# Side-chain requirements of an antibody interface with the molybdopterin synthase sulfur carrier subunit

A surface that mixes charged side chains, hydrophobic strands and exposed loop backbone asks a binder to cover nonpolar atoms without stranding polar ones. The bacterial molybdopterin synthase sulfur carrier subunit poses this problem to an antibody Fv. All structures and outcomes here are computed predictions, not laboratory measurements.

Target sequence: MADIEVRTYATLLKYLPGLDLKEGKKISAKEGLTIQGLLHQLGIPEKETKIIIVNGVHAELSCLLKDGDRVAIFPPVAGGAS

Starting Fv: VH: EVKLVESGGGLVQPGGSLKLSCAASGITISSYNMSWVRQTPEKRLEWVAYISDDGSKIYYPDTVKGRFTISRDNAKNSLYLQMSSLRSEDTAMYYCARNSDDWFPWDAMDVWGAGTTVTVSS VL: DIQMTQSPSSLSASLGGKVTITCKASQDIRKTLAWYQHKPGKGPRLLIQYALVLEPDIPSRFTGSGSGRDYSFSISNLEPEDIAIYYCLQGGNPSTFGGGTQLEIK

Here is the predicted structure of the unmutated complex.
């Protein structure tokens, strides 16, 4: 099991209710979980995401997650849809 | 409304010192990493200092290392830049900036002040 | 240190038109790149981060793209308010800016 932190932005906030203002939501994940698998586990449609940042750098959906990873998930417009 | 207001700029001779201040309002800066960035007369932007939210990590580029000191006083909601051994190439508009995300160091800066001018001239 | 080469240094275009500005990094920066607009008398304004993520309240006529070392920024349907200097920034230790692009509109 790996413990990761996930933060969503803008329109994706609805998929992580109760998200801490300073810290991400802590998620326990089985070994070998990919970013694609994480999105499915959280119920986040891939089409609503534009870029996913793991530990400060862009990561592909096939990227394997490991213990201590910080995952930031951005929509096509990071709150600028107004 | 989030605001950053710089002060303390002015005219100084080479070799002199100045201390810049940045007062924040509308946010509590203790939650954010902070930076100083300058714009030269040639309109180039240069990062000149970074300090983490708790002050435990501080970075400078080689161009100012040893001459500039960034500090913060989270209780006063303020950021500072102590500049010493000033040179003509330090002439610039100096901006205080908030890094956009406390999660990743070196993230973009999403809130900026309007700047304070430092002129180093005989 | 990562160097950013921004092109062109200045640009003139017509209202309603489109312009493209590029930044090339000296090494792969994995989309850790931001674009800024800077107008006189104000602080820079963050437009785009992570190469392609538009900030809140920024019109969709601003777009970013690229990967690796090569990044592009475009403004379509140019408006008079777009007159500014534009900069890229790579996020890293240390962070470095491109040289800037002055945009003029006729």
């Amino acid at each position: 099991m790996a413990d990761i932190e996930v933060r969503t932005y803008a329109t994706l906030l609805k998929y992580l209710p109760g998200l801490d203002l300073k810290e991400g939501k802590k998620i326990s994940a089985k070994e070998g979980l990919t970013i694609q698998g994480l999105l499915h586990q959280l119920g986040i449609p891939e089409k609503e995401t534009k870029i996913i940042i793991v530990n400060g750098v862009h990561a592909e959906l096939s990227c394997l997650l490991k213990d201590g990873d910080r995952v930031a998930i951005f929509p096509p417009v990071a709150g600028g849809a107004s | 409304e989030v605001k950053l207001v710089e002060s303390g700029g002015g005219l100084v001779q080479p070799g002199g010192s100045l201390k810049l201040s940045c007062a924040a309002s509308g946010i509590t800066i203790s939650s954010y990493n902070m930076s100083w960035v300058r714009q030269t007369p040639e309109k180039r932007l240069e990062w000149v200092a970074y300090i983490s939210d708790d002050g435990s990590k501080i970075y400078y580029p080689d161009t100012v290392k040893g001459r500039f000191t960034i500090s913060r006083d989270n209780a006063k909601n303020s950021l500072y830049l102590q500049m010493s051994s000033l040179r003509s190439e330090d002439t610039a508009m100096y901006y205080c900036a908030r890094n956009s995300d406390d999660w990743f160091p070196w993230d973009a800066m999403d809130v900026w002040g309007a700047g304070t001018t430092v002129t180093v001239s005989s | 240190d990562i160097q950013m080469t921004q092109s062109p240094s200045s640009l003139s275009a017509s209202l309603g038109g489109k312009v493209t500005i590029t930044c090339k990094a000296s090494q792969d920066i994995r989309k850790t790149l931001a674009w800024y607009q800077h107008k006189p008398g104000k602080g820079p304004r963050l437009l785009i981060q992570y190469a392609l993520v538009l900030e809140p309240d920024i019109p969709s006529r601003f777009t970013g793209s690229g990967s690796g070392r090569d990044y592009s920024f475009s403004i379509s349907n140019l408006e008079p308010e777009d007159i500014a200097i534009y900069y890229c920034l790579q996020g890293g230790n240390p962070s470095t800016f491109g040289g800037g692009t002055q945009l003029e509109i006729k």

Numbering is sequential along each chain, and binder residues are marked VH or VL. Each variant is compared with the parent sequence, the best design up to that point.

## VH D102P

VH D102, in CDR-H3, forms salt bridges with target R7 and K22. With D102P, the binder is predicted to bind more tightly, and this variant becomes the parent sequence. Proline packs against target L21 and K22, and VH W103 gains target A72, although VH D101 loses its salt bridge to target R7. Nonpolar contact and a stiffer loop may outweigh the lost ion pairs.

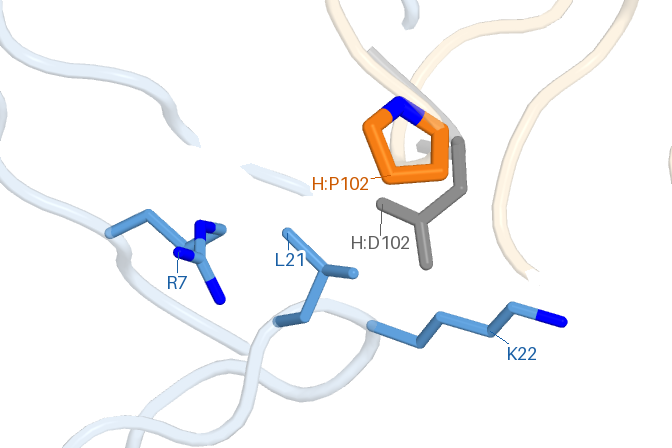
VH D102P beside target R7, L21 and K22, with the old side chain gray, the new one orange and target residues blue. Only one of the repeated predictions is pictured each time, with dashes for its possible hydrogen bonds; the text counts only contacts that most of the models share.

## VL L52W

VL L52, in CDR-L2, rests against target K50 and I51. The L52W variant is predicted to be a much weaker binder than the parent sequence. It cannot be placed reliably on the target, perhaps because the indole is too bulky for this position.

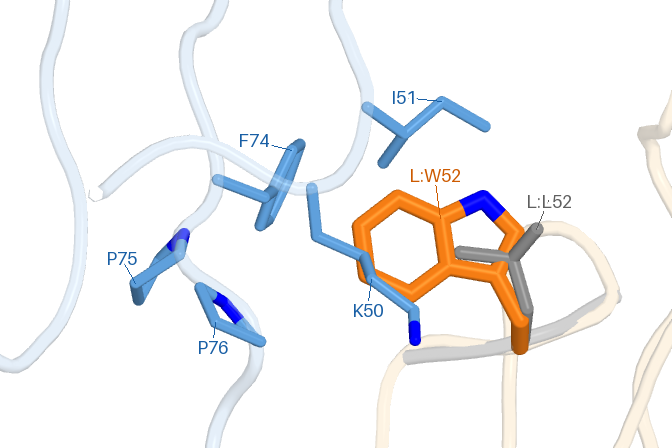
VL L52W laid onto the parent's pose, near target K50, I51 and F74.

## VH S31D

The replacement S31D alters a CDR-H1 serine that only grazes target L21 and K22. The predicted outcome is essentially no change, so the parent sequence stays. Aspartate packs against both residues, and the backbone of VH S30 gains a hydrogen bond to target K22. These contacts may merely offset the cost of desolvating a carboxylate.

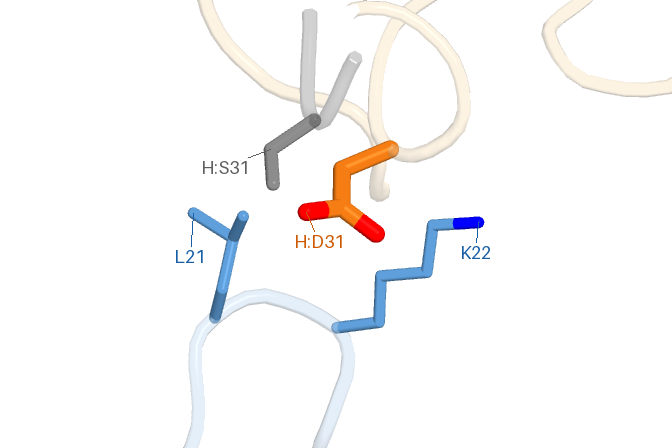
VH S31D with target L21 and K22.

## VL K31Y, L52Q and E55N

VL K31 touches target I51 and H58, VL L52 touches target K50 and I51, and VL E55 has no stable contact. Once all three are replaced, binding is expected to decrease sharply. Tyrosine keeps the lysine's partners, glutamine retains only target K50, and asparagine stays unengaged. VL R30 loses its main-chain hydrogen bond with target H58, VL T32 leaves target V57, and VH W103 loses a hydrogen bond to the target K22 backbone. CDR-L1 seems to loosen, but no single replacement can be blamed.

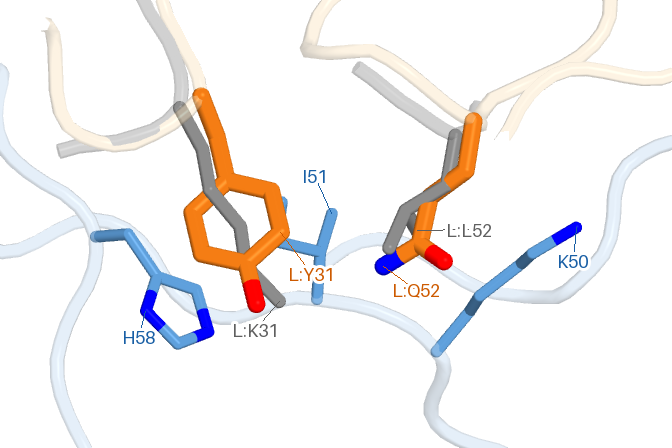
VL L52Q and K31Y with target K50, I51 and H58.

## VH W103D

VH W103 packs against target E5, V6, R7, G24, R70, V71 and A72. It also hydrogen-bonds to the target K22 backbone and, through its own backbone, to target R70. Predicted binding by the W103D variant trails far behind that of the parent sequence. No dependable pose emerges, suggesting that a small carboxylate cannot replace the broad ring even with arginines nearby.

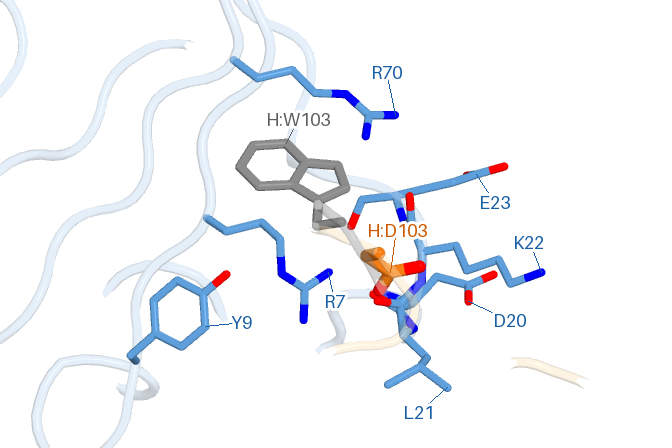
VH W103D laid onto the parent's pose, near target R7, K22 and R70.

## VH S31D, VH Y32A and VL K31Y

VH S31 brushes target L21 and K22, VH Y32 packs on target L21, and VL K31 meets target I51 and H58. With these replacements, the binder is predicted to bind far less tightly. Aspartate forms a salt bridge with target K22 and the new tyrosine keeps the lysine's contacts, but alanine disengages. VL L52 loses target I51, and VH W103 its bond to target K22. Since S31D alone is predicted to be neutral, suspicion falls on Y32A, K31Y or the combination.

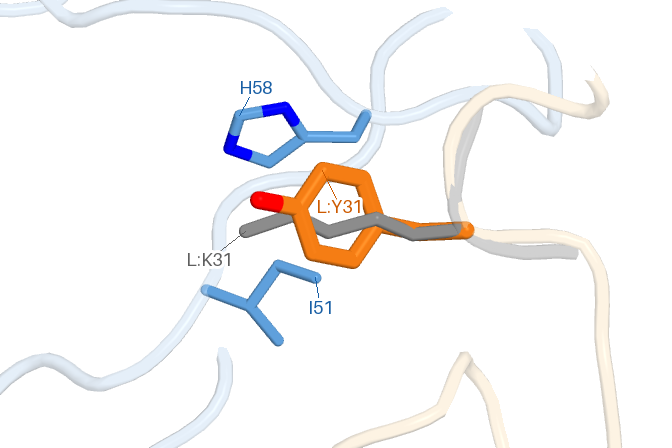
VL K31Y with target I51 and H58.

## VH F104I

VH F104 lies against target I53, N55, G56 and A72. The F104I variant is predicted to be about equivalent to the parent sequence and is not carried forward. Isoleucine contacts target F74 instead. VH W103 trades its bond to target K22 for packing on target E23, while VL Y50 gains target I51 and VL V53 gains target V77. Repacking apparently compensates for the missing ring.

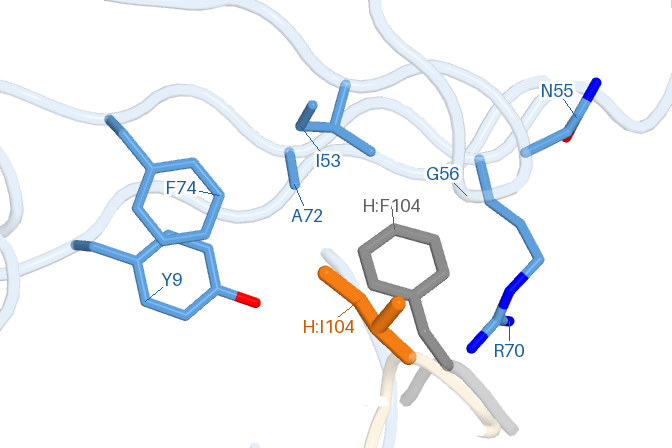
VH F104I among target I53, N55, G56, A72 and F74.

## VH S31W, W103M and F104M

These replacements alter VH S31, beside target L21 and K22, and the aromatic pair VH W103 and F104, which covers the strands around target R7, I53 and A72. The predicted outcome is a steep decline, with no reliable pose. Flexible methionines may substitute poorly for flat rings, though their effects cannot be separated from that of S31W.

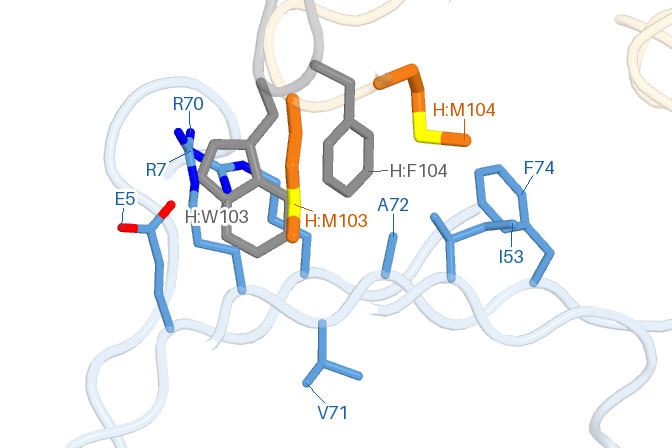
VH W103M and F104M near target R7, I53, R70 and A72.

## VH W103L

W103L puts a branched hydrocarbon where VH W103 spans target E5 to R7 and R70 to A72. With leucine here, binding is expected to decrease greatly. The complex has no well-defined pose. Hydrophobicity alone seems insufficient, as leucine offers neither the indole's area nor its hydrogen-bond donor.

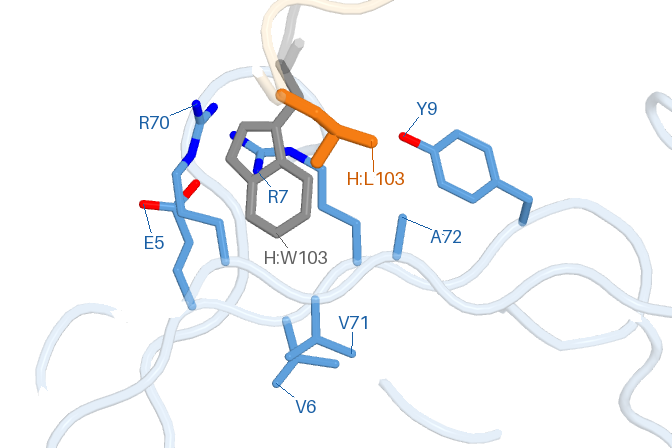
VH W103L near target E5, R7, R70 and A72.

## VH W103P

W103P replaces the same tryptophan, which bridges those two strands and bonds to target K22 and R70. Predicted binding falls far short of that of the parent sequence. The pose is again unresolved. Proline lacks a backbone NH, but the aspartate and leucine results point to loss of the indole as the common cause.

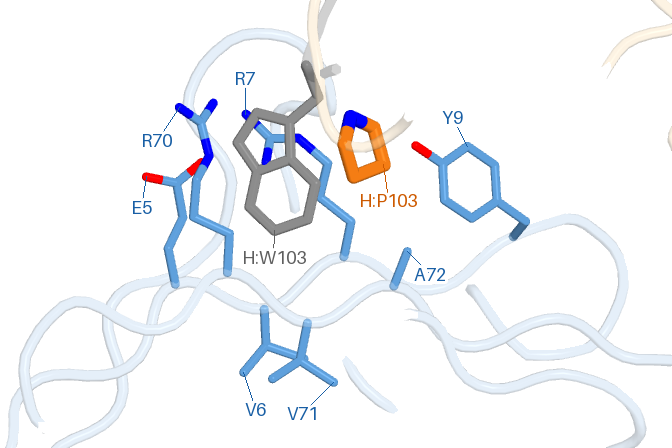
VH W103P near target E5, R7, R70 and A72.

## VL V53I

VL V53, in CDR-L2, touches only target F74 in the parent sequence. With V53I, the binder is predicted to bind more tightly, and the replacement is kept. Isoleucine holds target F74 and adds K50 and I51. Its extra carbon probably fills space in this largely hydrophobic patch.

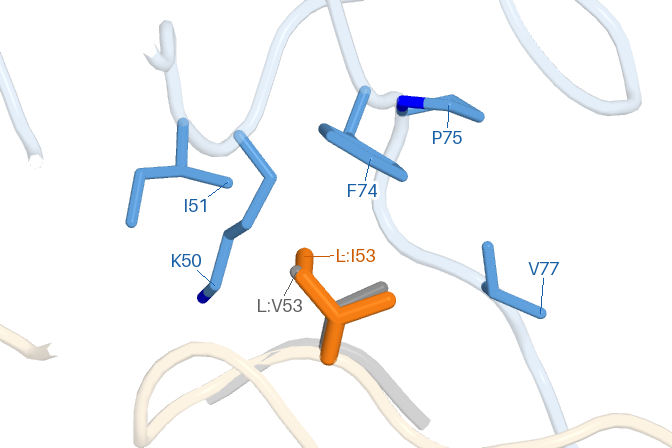
VL V53I with target K50, I51 and F74.

## VH D107R

VH D107, in CDR-H3, has no persistent target contact. The D107R variant is predicted to be a stronger binder and becomes the parent sequence. Arginine packs on target G56 and hydrogen-bonds to its backbone, plausibly because its length brings a donor within reach of the carbonyl. VH F104 also gains target R70, VL I53 gains target A78, and VL L54 forms a main-chain hydrogen bond with that alanine.

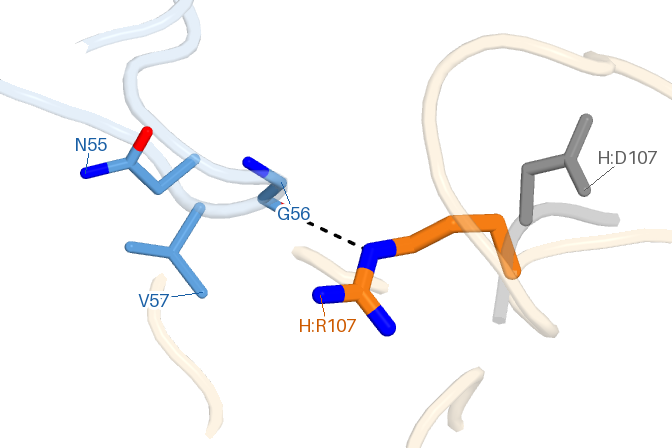
VH D107R with target N55, G56 and V57.

## VL T32V, L54F and G92R

VL T32 packs on target V57, VL L54 bonds through its backbone to target A78, and VL G92, in CDR-L3, has no steady contact. The predicted outcome of replacing all three is an improvement, and all are carried forward. Valine and arginine both pack on target V57, while VL F54 makes main-chain bonds with target P76 and A78. VH D101 gains packing on target Y9, and VL Y50 on target I51. Better burial of target V57 and firmer backbone pairing may both help, but no replacement is tested alone.

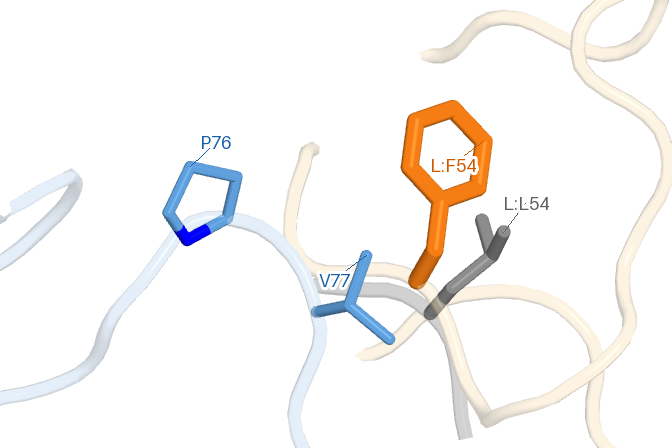
VL L54F with target P76 and V77.

## VL I53D

VL I53 now contacts target K50, I51, F74, P76 and A78. Once I53D is introduced, binding is expected to decrease markedly. Aspartate keeps only a marginal contact with target F74, and VL F54 loses its bond to target A78. A charge probably suits this nonpolar patch poorly, despite the nearby lysine.

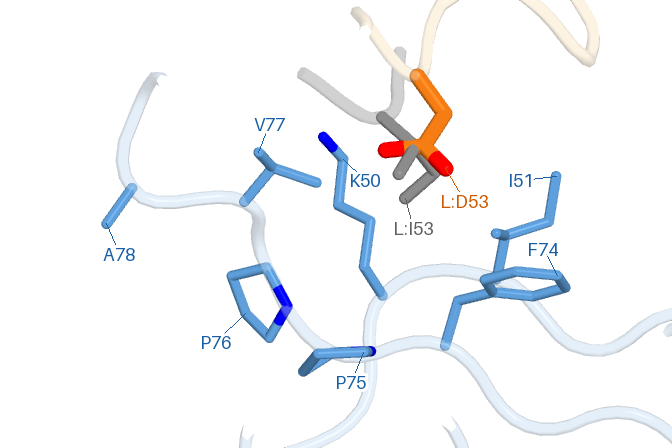
VL I53D near target K50, I51, F74, P76 and A78.

## VL V32L

VL V32, in CDR-L1, packs on target V57. Predicted binding by the V32L variant lags well behind that of the parent sequence. Leucine only skims target G56 and V57, VH R107 stops packing on target G56, and VL R92 leaves target V57. The position seems to suit compact, β-branched residues, with leucine perhaps displacing its neighbors.

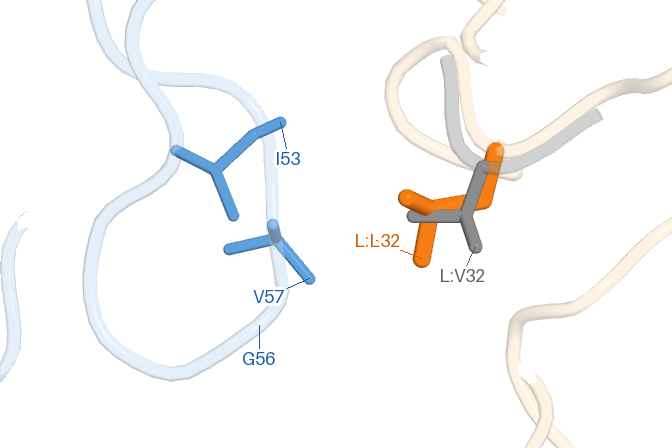
VL V32L with target I53, G56 and V57.

## VL I53L

I53L changes the branching of VL I53, which sits among target K50, I51, F74, P76 and A78. With leucine, the binder is predicted to bind about as tightly, and isoleucine is retained. Leucine contacts target K50, F74 and V77, while VL L52 picks up target I51. Hydrophobic volume seems to matter more here than exact shape.

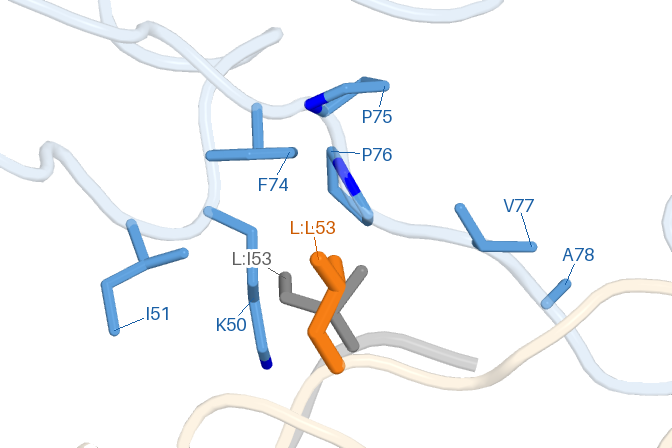
VL I53L near target K50, I51, F74 and V77.

## VH D101L, VL Y50W and VL L52F

VH D101 packs on and hydrogen-bonds to target Y9, VL Y50 covers target I51, I53 and F74, and VL L52 touches target K50. The triple variant is predicted to be a far weaker binder than the parent sequence. It has no trustworthy pose. A lost hydrogen bond or crowding by larger rings could be responsible, but the causes remain entangled.

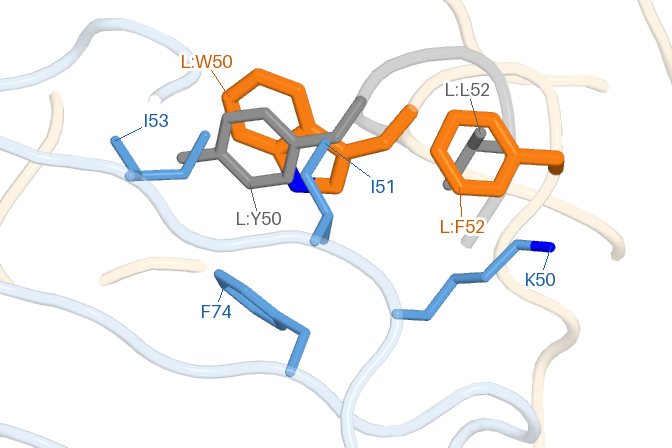
VL Y50W and L52F near target K50, I51, I53 and F74.

## VL Y50N

The replacement Y50N removes the CDR-L2 ring lying on target I51, I53 and F74. The predicted outcome is a large decline. No convincing pose is found, probably because a short, polar amide cannot cover this hydrophobic cluster.

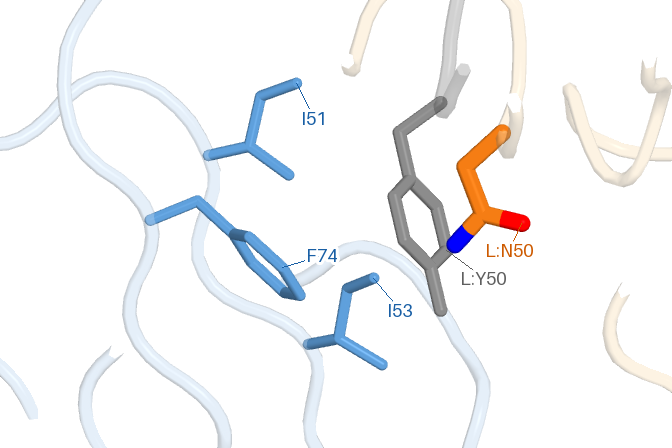
VL Y50N near target I51, I53 and F74.

## The resulting design

The best design carries VH D102P and D107R with VL T32V, V53I, L54F and G92R. It is predicted to bind far better than the starting Fv, with a confidently modelled interface.

Final Fv: VH: EVKLVESGGGLVQPGGSLKLSCAASGITISSYNMSWVRQTPEKRLEWVAYISDDGSKIYYPDTVKGRFTISRDNAKNSLYLQMSSLRSEDTAMYYCARNSDPWFPWRAMDVWGAGTTVTVSS VL: DIQMTQSPSSLSASLGGKVTITCKASQDIRKVLAWYQHKPGKGPRLLIQYALIFEPDIPSRFTGSGSGRDYSFSISNLEPEDIAIYYCLQGRNPSTFGGGTQLEIK

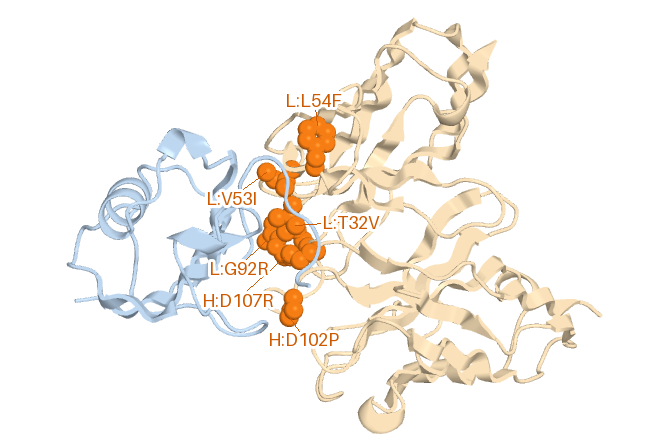
The final complex, with the target pale blue, the binder pale orange and side chains that differ from the start as orange spheres.

## What the target asks of a binder

The predictions favor two aromatic anchors: VH W103 across the strands bearing target R7 and R70, and VL Y50 on target I51, I53 and F74. Beside them, they favor proline over aspartate at VH 102, a hydrophobic phenylalanine or isoleucine at VH 104, and isoleucine or leucine at VL 53. Arginine at VH 107 suits the exposed backbone of target G56. VL V32, F54 and R92 are favored as a set, covering target V57 and pairing with the backbone of target P76 and A78.

The predictions argue against shrinking either anchor, against tryptophan at VL 52 or leucine at VL 32, and against aspartate at VL 53. Despite this target's many charges, they chiefly favor closely fitted nonpolar packing supported by backbone hydrogen bonds.